Recognition of a gamma-glutamylcyclotransferase by a nanobody

The target was a gamma-glutamylcyclotransferase from Alphaproteobacteria, with this sequence: MANSTMANSTILYFAYGSNMLLQRLIDRCPSARALGVAVAYCHYISFGLAGRDGSGKAVIIKSQDRDDCVFGVLFELAESELMDLDRFEIKYKRNDKFEVVMDGQNHLTTTYYVPKADIEIGLLPMDWYRDICVAGARQHGLDADYIAELEALIVRQDPDNAGHKYLQNLSIESL

The starting binder was a nanobody (VHH) of 113 residues: QVQLQESGGGLVQAGGSLRLSCAASGNTSSIKEMGWYRQAPGKEREFVAAINILGNTAYADSVKGRFTISRDNAKNTVYLQMNSLKPEDTAVYYCASVNERYWGQGTQVTVSS

In silico complex, binder last:
């Protein structure tokens, strides 16, 4: 039986938004597996990328405050799936040398960001988007105070509840 | 924890000016973006203006050219200068930390014809 050596290349992906939820990431990148909680020091999160509904999506931003950090999940996924991830992150730019810390060790990872000039301000995340981020954060056991801050975000209410139905369907399939 | 306190509201004739202030206290280093929202009777709360720690600003179309948002980092205070006020600007104005969960109590602005 022939081994597929082309499938052996993997990359490290740092997720800090809705892609922290494994079920959501696997729908996009089936090879993904979680390695653990990672931290991006000297960064914070804004919701400064506009979705089609006018709501804000998570954007990681470099901070001059050295006490700022972003918690997320470090995933391993097949390098061949990176193009698929790019298609879902089309409004973001990719950084393949993004430094995070997991278990006290530095890692160079792939993540998605928005250039400073393109960050929009005054946007609020949608309630279902916030809830997906919380679900992912809880699934991997991110810092409890960080999770509480995500839960307390000022959000827009989805009048159709469509995003909550999506989240419920993910939970059913994962069970 | 962060507390936000608005001030500067009041009654003004159309064409007049007001300056709103929002003072932040507590763990203010966590505040990355501050903004103003307003709510008129029978209407939903709407965005007015925002400023982030990078100095970027944004305005609702209805207030562009009349309102100016600014920030005094030394005082942890954000200001909204409202010029050329119109009766449709009448609302309760709320200060908010839009990247965090904090709202002020609101300050009433009433613009008479």
């Amino acid at each position: 039986m022939a081994n597929s050596t082309m499938a052996n290349s993997t990359i490290l992906y740092f997720a800090y938004g809705s892609n922290m939820l494994l079920q959501r990431l696997i729908d996009r990148c089936p090879s993904a597996r979680a390695l653990g909680v990672a931290v991006a020091y000297c960064h914070y999160i804004s919701f400064g990328l506009a979705g089609r509904d006018g709501s804000g999506k998570a954007v990681i931003i470099k901070s001059q405050d050295r006490d700022d950090c972003v918690f997320g999940v470090l995933f391993e996924l097949a390098e061949s799936e990176l193009m698929d991830l790019d298609r879902f992150e089309i409004k973001y730019k990719r950084n393949d040398k993004f430094e995070v810390v997991m278990d006290g060790q530095n890692h160079l990872t792939t993540t998605y960001y928005v250039p400073k000039a393109d960050i929009e301000i005054g946007l609020l995340p949608m309630d279902w988007y916030r809830d997906i981020c919380v679900a992912g954060a809880r699934q991997h056991g991110l810092d409890a105070d960080y999770i509480a801050e995500l839960e307390a975000l000022i959000v827009r209410q989805d009048p159709d509840n469509a995003g909550h139905k999506y989240l419920q369907n993910l939970s059913i399939e994962s069970l | 924890q962060v507390q936000l306190q608005e001030s500067g509201g009041g009654l003004v004739q159309a064409g007049g000016s007001l300056r709103l202030s929002c003072a932040a206290s507590g763990n203010t280093s966590s505040i990355k973006e501050m903004g103003w929202y307003r709510q008129a009777p029978g209407k939903e709360r709407e965005f007015v203006a925002a400023i982030n720690i990078l100095g970027n600003t944004a305005y609702a179309d209805s207030v562009k050219g009349r309102f100016t948002i600014s920030r005094d980092n030394a005082k942890n205070t954000v200001y909204l200068q409202m010029n050329s006020l119109k009766p449709e600007d009448t609302a309760v104005y709320y200060c908010a930390s839009v990247n965090e969960r904090y709202w002020g109590q609101g300050t009433q602005v009433t613009v008479s014809s």

The site combined target residues from strands (Y44, I61), helices (K116, E149, A152) and loops (F47, D68, I119, I121 to P125, L153, I154). Numbering runs sequentially along each chain rather than following an antibody scheme. All structures were predicted, and every verdict on binding was computed from them rather than measured.

In the starting model, binder E33, A50, N52 and A58 gathered around target I121. Binder E33 and Y37 hydrogen-bonded to the backbone of target G122, against which binder F47 rested. Binder K32 lay against target Y44 and formed a salt bridge with D68, while binder L54, R101 and W103 met target K116, A152 and I154, respectively. Each variant was made from, and compared with, the best design so far, called the reference.

Variant 1. The bottom line on N52S with L54K, both in CDR2, was poorer predicted binding. Binder N52 had touched target I121, and L54 had touched target K116, but the variant could not be placed reliably. A shorter serine may have given up packing, and a lysine may have been repelled by K116; the two effects were not separated. The starting design remained the reference.

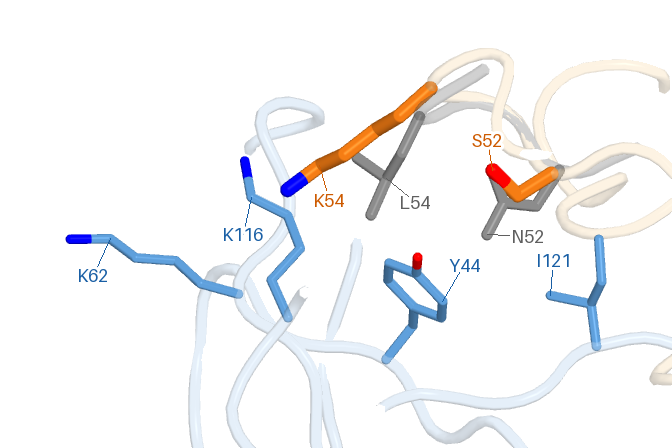
N52S and L54K are laid onto the earlier pose near target Y44, K116 and I121, with old side chains gray, new ones orange and target residues blue. Each close-up shows one of several predicted models, with close polar atoms joined by dashes; only those that persist from model to model count as bonds in the text.

Variant 2. In essence, A58E in CDR2 pushed predicted binding sharply downward. The alanine had rested on target I121, and with glutamate no dependable pose emerged. A larger, charged side chain was probably hard to accommodate beside that hydrophobic residue. The substitution was dropped.

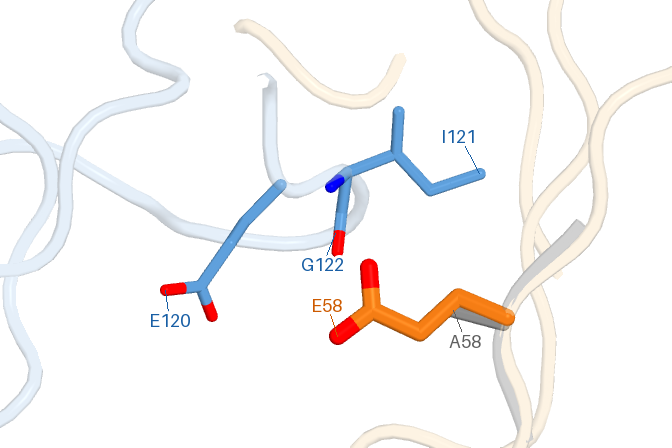
A58E is overlaid on the earlier pose beside target E120, I121 and G122.

Variant 3. As for R101L in CDR3, the binder was predicted to bind worse, and the reference stood. Arginine had lain against target A152, whereas the leucine variant had no trustworthy placement. Leucine might seem a natural partner for alanine, and the contacts did not explain the loss.

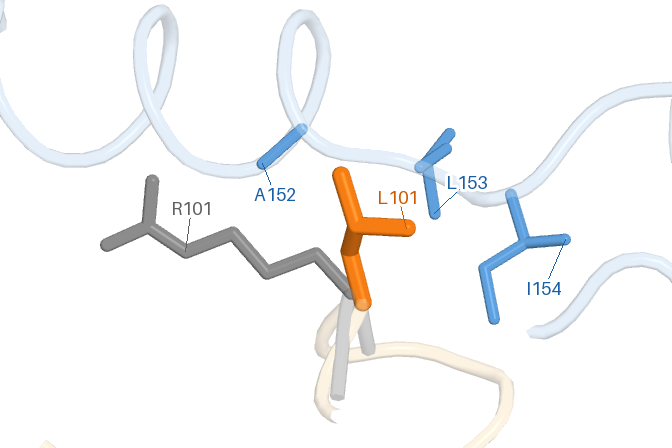
R101L is shown with target A152, L153 and I154.

Variant 4. The net result of L54D in CDR2 with E100A in CDR3 was improved predicted binding. Leucine had merely leaned on target K116, while aspartate formed a salt bridge with it. Binder position 100 only grazed target I154 before and after. The new charge pair was the most visible explanation, though removing an acid near a hydrophobic residue may also have helped. Both substitutions entered the reference.

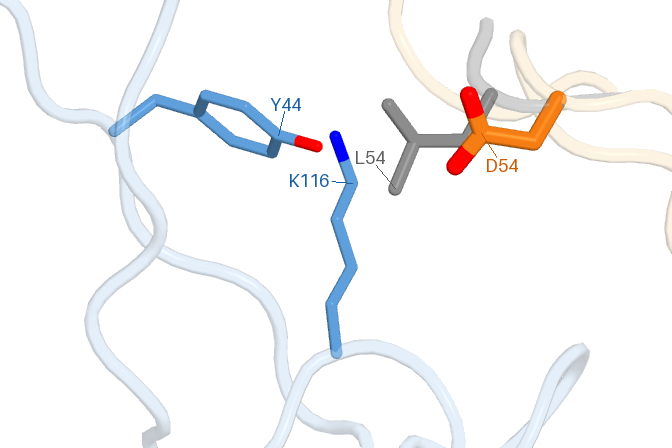
L54D is shown with target Y44 and K116.

Variant 5. A96Y, at the base of CDR3, moved predicted binding upward. Alanine had scarcely reached target I154, whereas tyrosine settled against target L124. Binder W103 also gained contact with L124 and binder V98 with target F47, although binder R101 left target E149. The aromatic ring plausibly filled space along a hydrophobic surface, and it was carried forward.

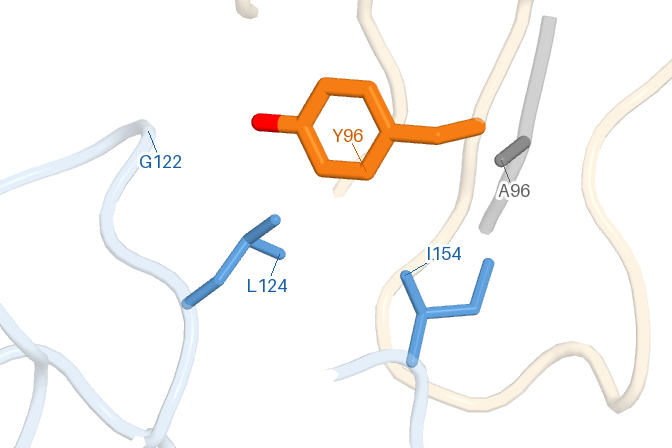
A96Y is shown with target G122, L124 and I154.

Variant 6. With S97D in CDR3, the binder ended up with weaker computed binding. Serine had brushed target I154, and aspartate found no consistent partner. A salt bridge appeared between binder R101 and target E149 but did not rescue the variant. An unpaired charge between binder Y96 and V98, both engaged in hydrophobic packing, may have been the cost. Serine was kept.

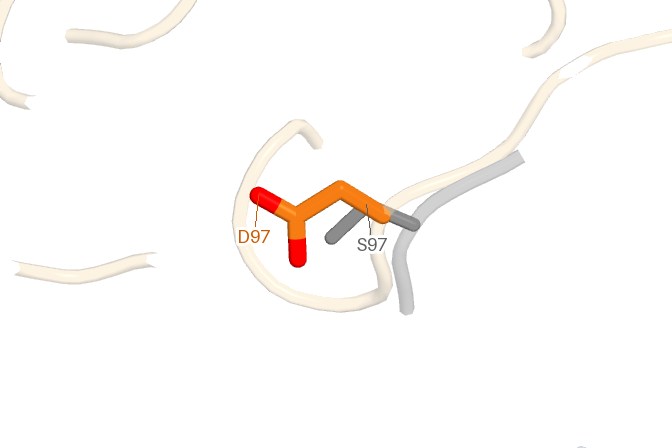
S97D is shown with no target residue close enough to be drawn.

Variant 7. The verdict on A58G in CDR2 with R101P in CDR3 was stronger predicted binding. Glycine nearly gave up alanine's contact with target I121, while proline kept arginine's contact with target A152. Meanwhile, binder N56 came against I121, and binder D54 added a hydrogen bond to target Y44 and packing against K116. Glycine may have let CDR2 settle closer, and proline may have stiffened CDR3, but neither was tested alone here. The pair joined the reference.

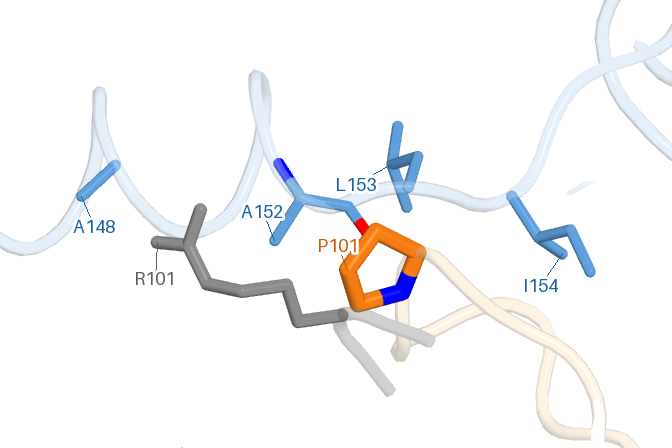
R101P is shown with target A148, A152, L153 and I154.

Variant 8. Together, E33Y in CDR1 and D54Y in CDR2 drove predicted binding steeply downward. Binder E33 had engaged target I121 and the G122 backbone, and binder D54 had bonded to target Y44 and K116. With tyrosines at both positions, no credible pose was found. Bulky rings presumably could not reproduce the interactions of the carboxylates, although the share of each was unknown. Neither was kept.

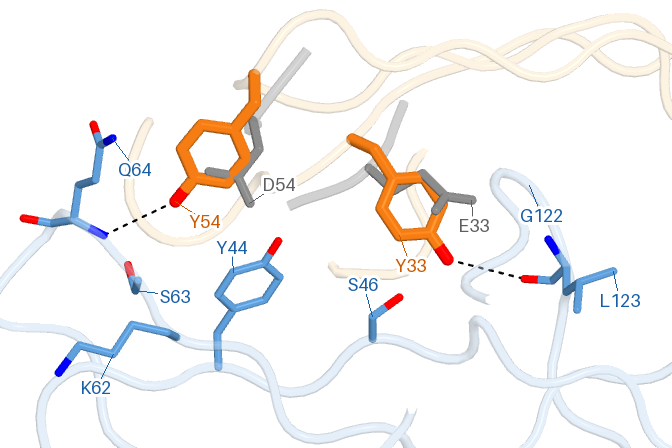
E33Y and D54Y are shown with target residues including Y44, S46, K62 and G122.

Variant 9. As for D54L with A100E, which restored two starting residues, the binder was predicted to bind far worse. Leucine still touched target K116 but lacked both the salt bridge and the hydrogen bond to target Y44. Alanine had skimmed target A152, L153 and I154, whereas glutamate made no lasting contact. Binder Y96 also lost target L124, and binder V98 lost target F47 and a backbone-to-backbone hydrogen bond with I154. The damage spanned CDR2 and CDR3, suggesting that both positions mattered. The reference was unchanged.

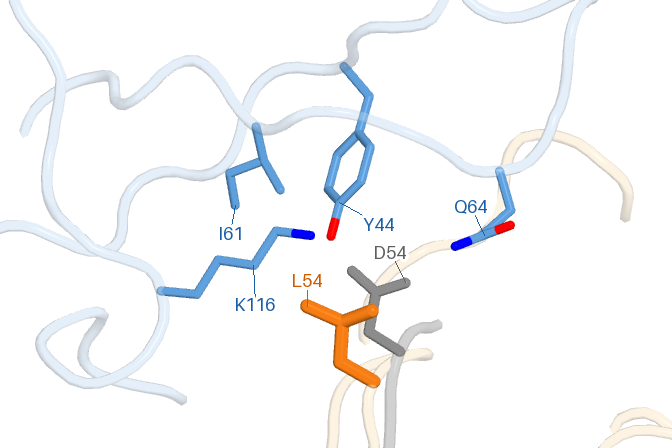
D54L is shown with target Y44, I61, Q64 and K116.

Variant 10. The bottom line on G58M was poorer modelled binding. Methionine lay against target I121, which glycine had hardly touched, but binder D54 lost its hydrogen bond to target Y44 and its packing against K116. Bulk here seemed to gain one contact at the expense of others along CDR2, a reading consistent with A58E. Glycine stayed.

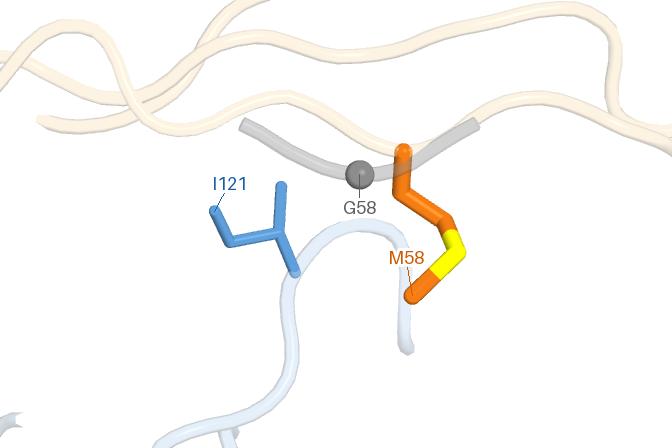
G58M is shown beside target I121.

Variant 11. On its own, D54W pushed predicted binding downward. Tryptophan lay across target Y44 and K116 but made neither the hydrogen bond nor the salt bridge. This single substitution supported the inference that the tyrosine hydroxyl and lysine charge were better served by a small acid than by a broad ring. Aspartate was retained.

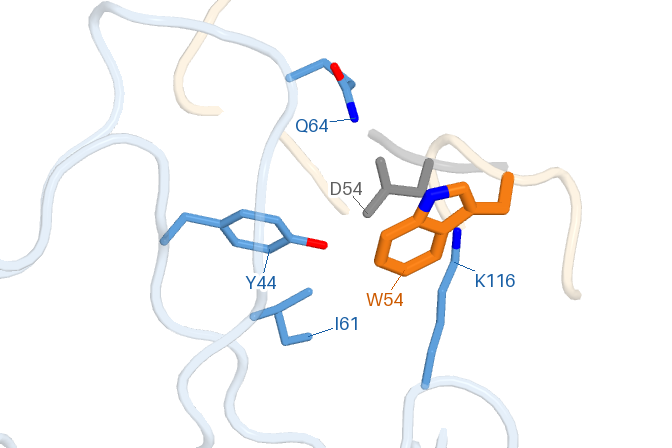
D54W is shown with target Y44, I61, Q64 and K116.

Variant 12. With N56Q in CDR2 and P101D in CDR3, the binder was expected to bind about as well as before. Glutamine kept the contact with target I121, reached I119 and hydrogen-bonded to the K116 backbone. Aspartate, like proline, rested on target A152, while binder D54 lost its hydrogen bond to target Y44. Gains and losses may have cancelled, and the reference was not replaced.

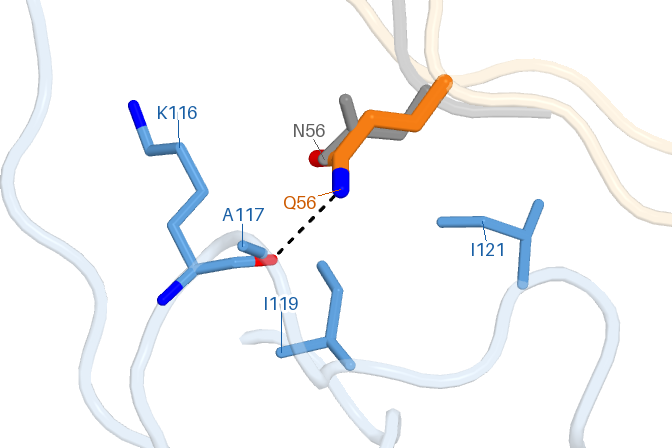
N56Q is shown with target K116, A117, I119 and I121.

Variant 13. The outcome of N56L was improved predicted binding. Asparagine had rested only on target I121, whereas leucine spanned K116, I119 and I121. Two isoleucines and the hydrocarbon stem of a lysine offered a nonpolar surface that leucine appeared to fit well. This variant became the reference.

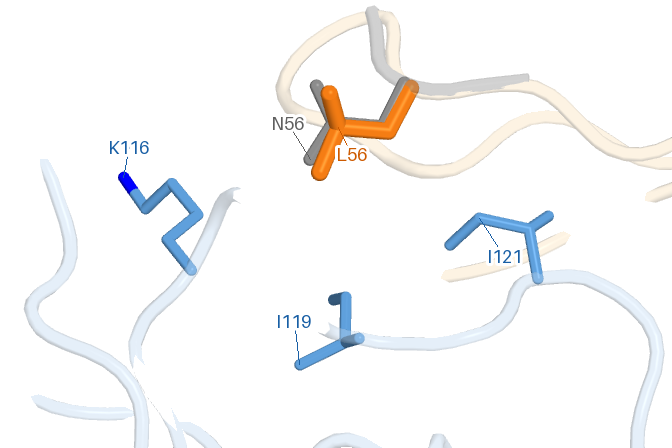
N56L is shown with target K116, I119 and I121.

Variant 14. S30R in CDR1 and I51L in CDR2 together moved predicted binding downward. Arginine kept serine's contact with target E149 and added a salt bridge, while binder position 51 remained at the fringe of target I121. Binder Y37 regained a hydrogen bond to the target G122 backbone, but target I154 lost both its packing with binder Y96 and its backbone hydrogen bond with binder V98. Those losses apparently outweighed the new polar bonds, though neither substitution could be singled out. Both were discarded.

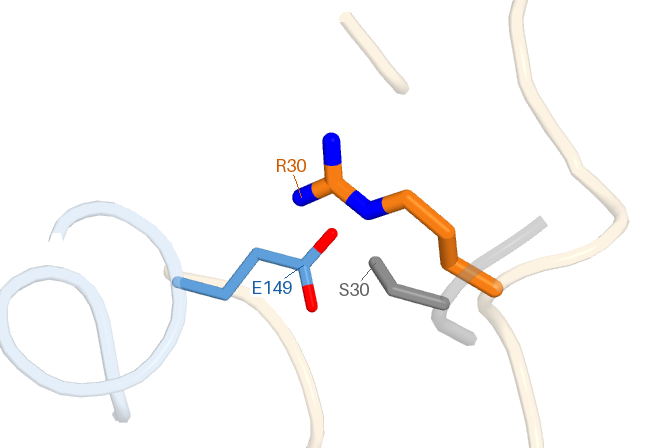
S30R is shown beside target E149.

Variant 15. As for L56V, the binder ended up with far weaker predicted binding. Valine held on to target I121 but no longer reached K116 or I119. Binder Y96 again lost target I154, while binder Y37 recovered its bond to the target G122 backbone. Since valine is also hydrophobic but one carbon shorter, reach seemed to matter at this position. Leucine was kept.

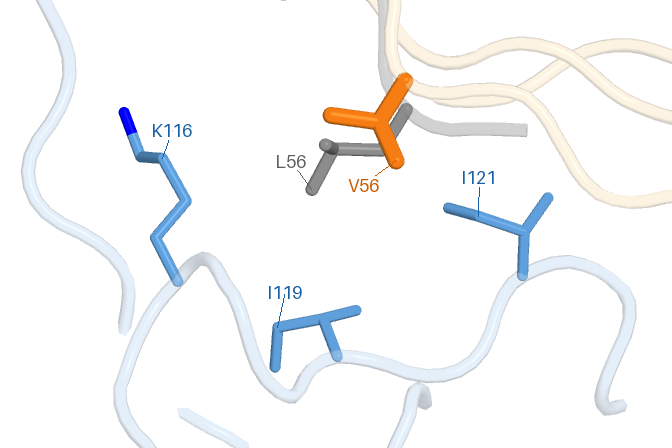
L56V is shown with target K116, I119 and I121.

Variant 16. The verdict on E33Y with P101R was much poorer predicted binding. Tyrosine gave up glutamate's contacts with target I121 and G122 and only grazed S46, while arginine preserved the contact with target A152. Binder L56 lost target I119, and binder Y96 lost target I154. Both variants carrying E33Y fared badly, which cast suspicion on it, although it was never tested alone. The reference stood.

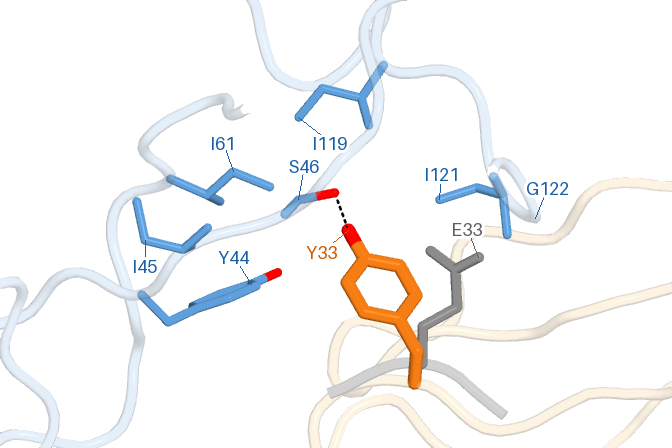
E33Y is shown with target residues including Y44, S46, I119, I121 and G122.

The best design overall was variant 13, carrying L54D, N56L, A58G, A96Y, E100A and R101P. It was predicted to bind far better than the starting nanobody, and its interface was modelled with confidence. Its sequence was: QVQLQESGGGLVQAGGSLRLSCAASGNTSSIKEMGWYRQAPGKEREFVAAINIDGLTGYADSVKGRFTISRDNAKNTVYLQMNSLKPEDTAVYYCYSVNAPYWGQGTQVTVSS

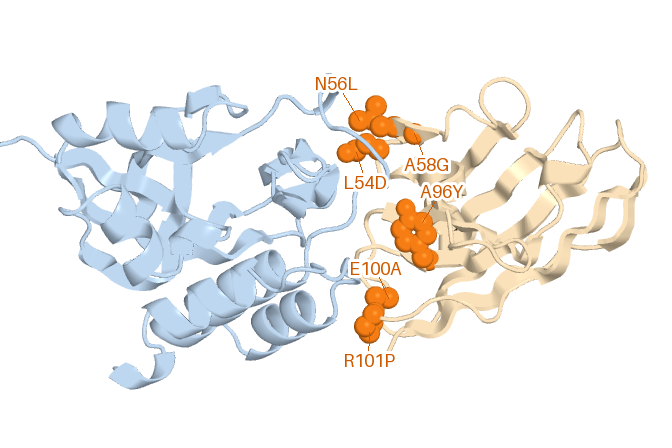
The final complex is shown with the target pale blue, the binder pale orange and the side chains that differ from the start as orange spheres.

In CDR2, the predictions favored aspartate at binder position 54 to meet target K116 and Y44, and a hydrophobic side chain with leucine's reach at 56 to cover target K116, I119 and I121. Position 58 was best kept small. In CDR3, they favored tyrosine at 96 against target L124 and I154, with binder V98 touching target F47 and bonding to the I154 backbone. Alanine at 100 and proline at 101 belonged to the favored combination, although each arrived with another substitution. The best design also preserved binder K32 against target Y44 and D68, E33 against target I121 and G122, and W103 against target I154.

The predictions disfavored replacing the binder's acids at 33 and 54 with bulky residues, placing long side chains at 58, shortening 56 to valine, and introducing aspartate at 97, leucine at 101 or, less certainly, glutamate at 100. Salt bridges to target E149 appeared only in variants predicted to bind worse, so an added contact was best judged alongside what the rest of the interface gave up.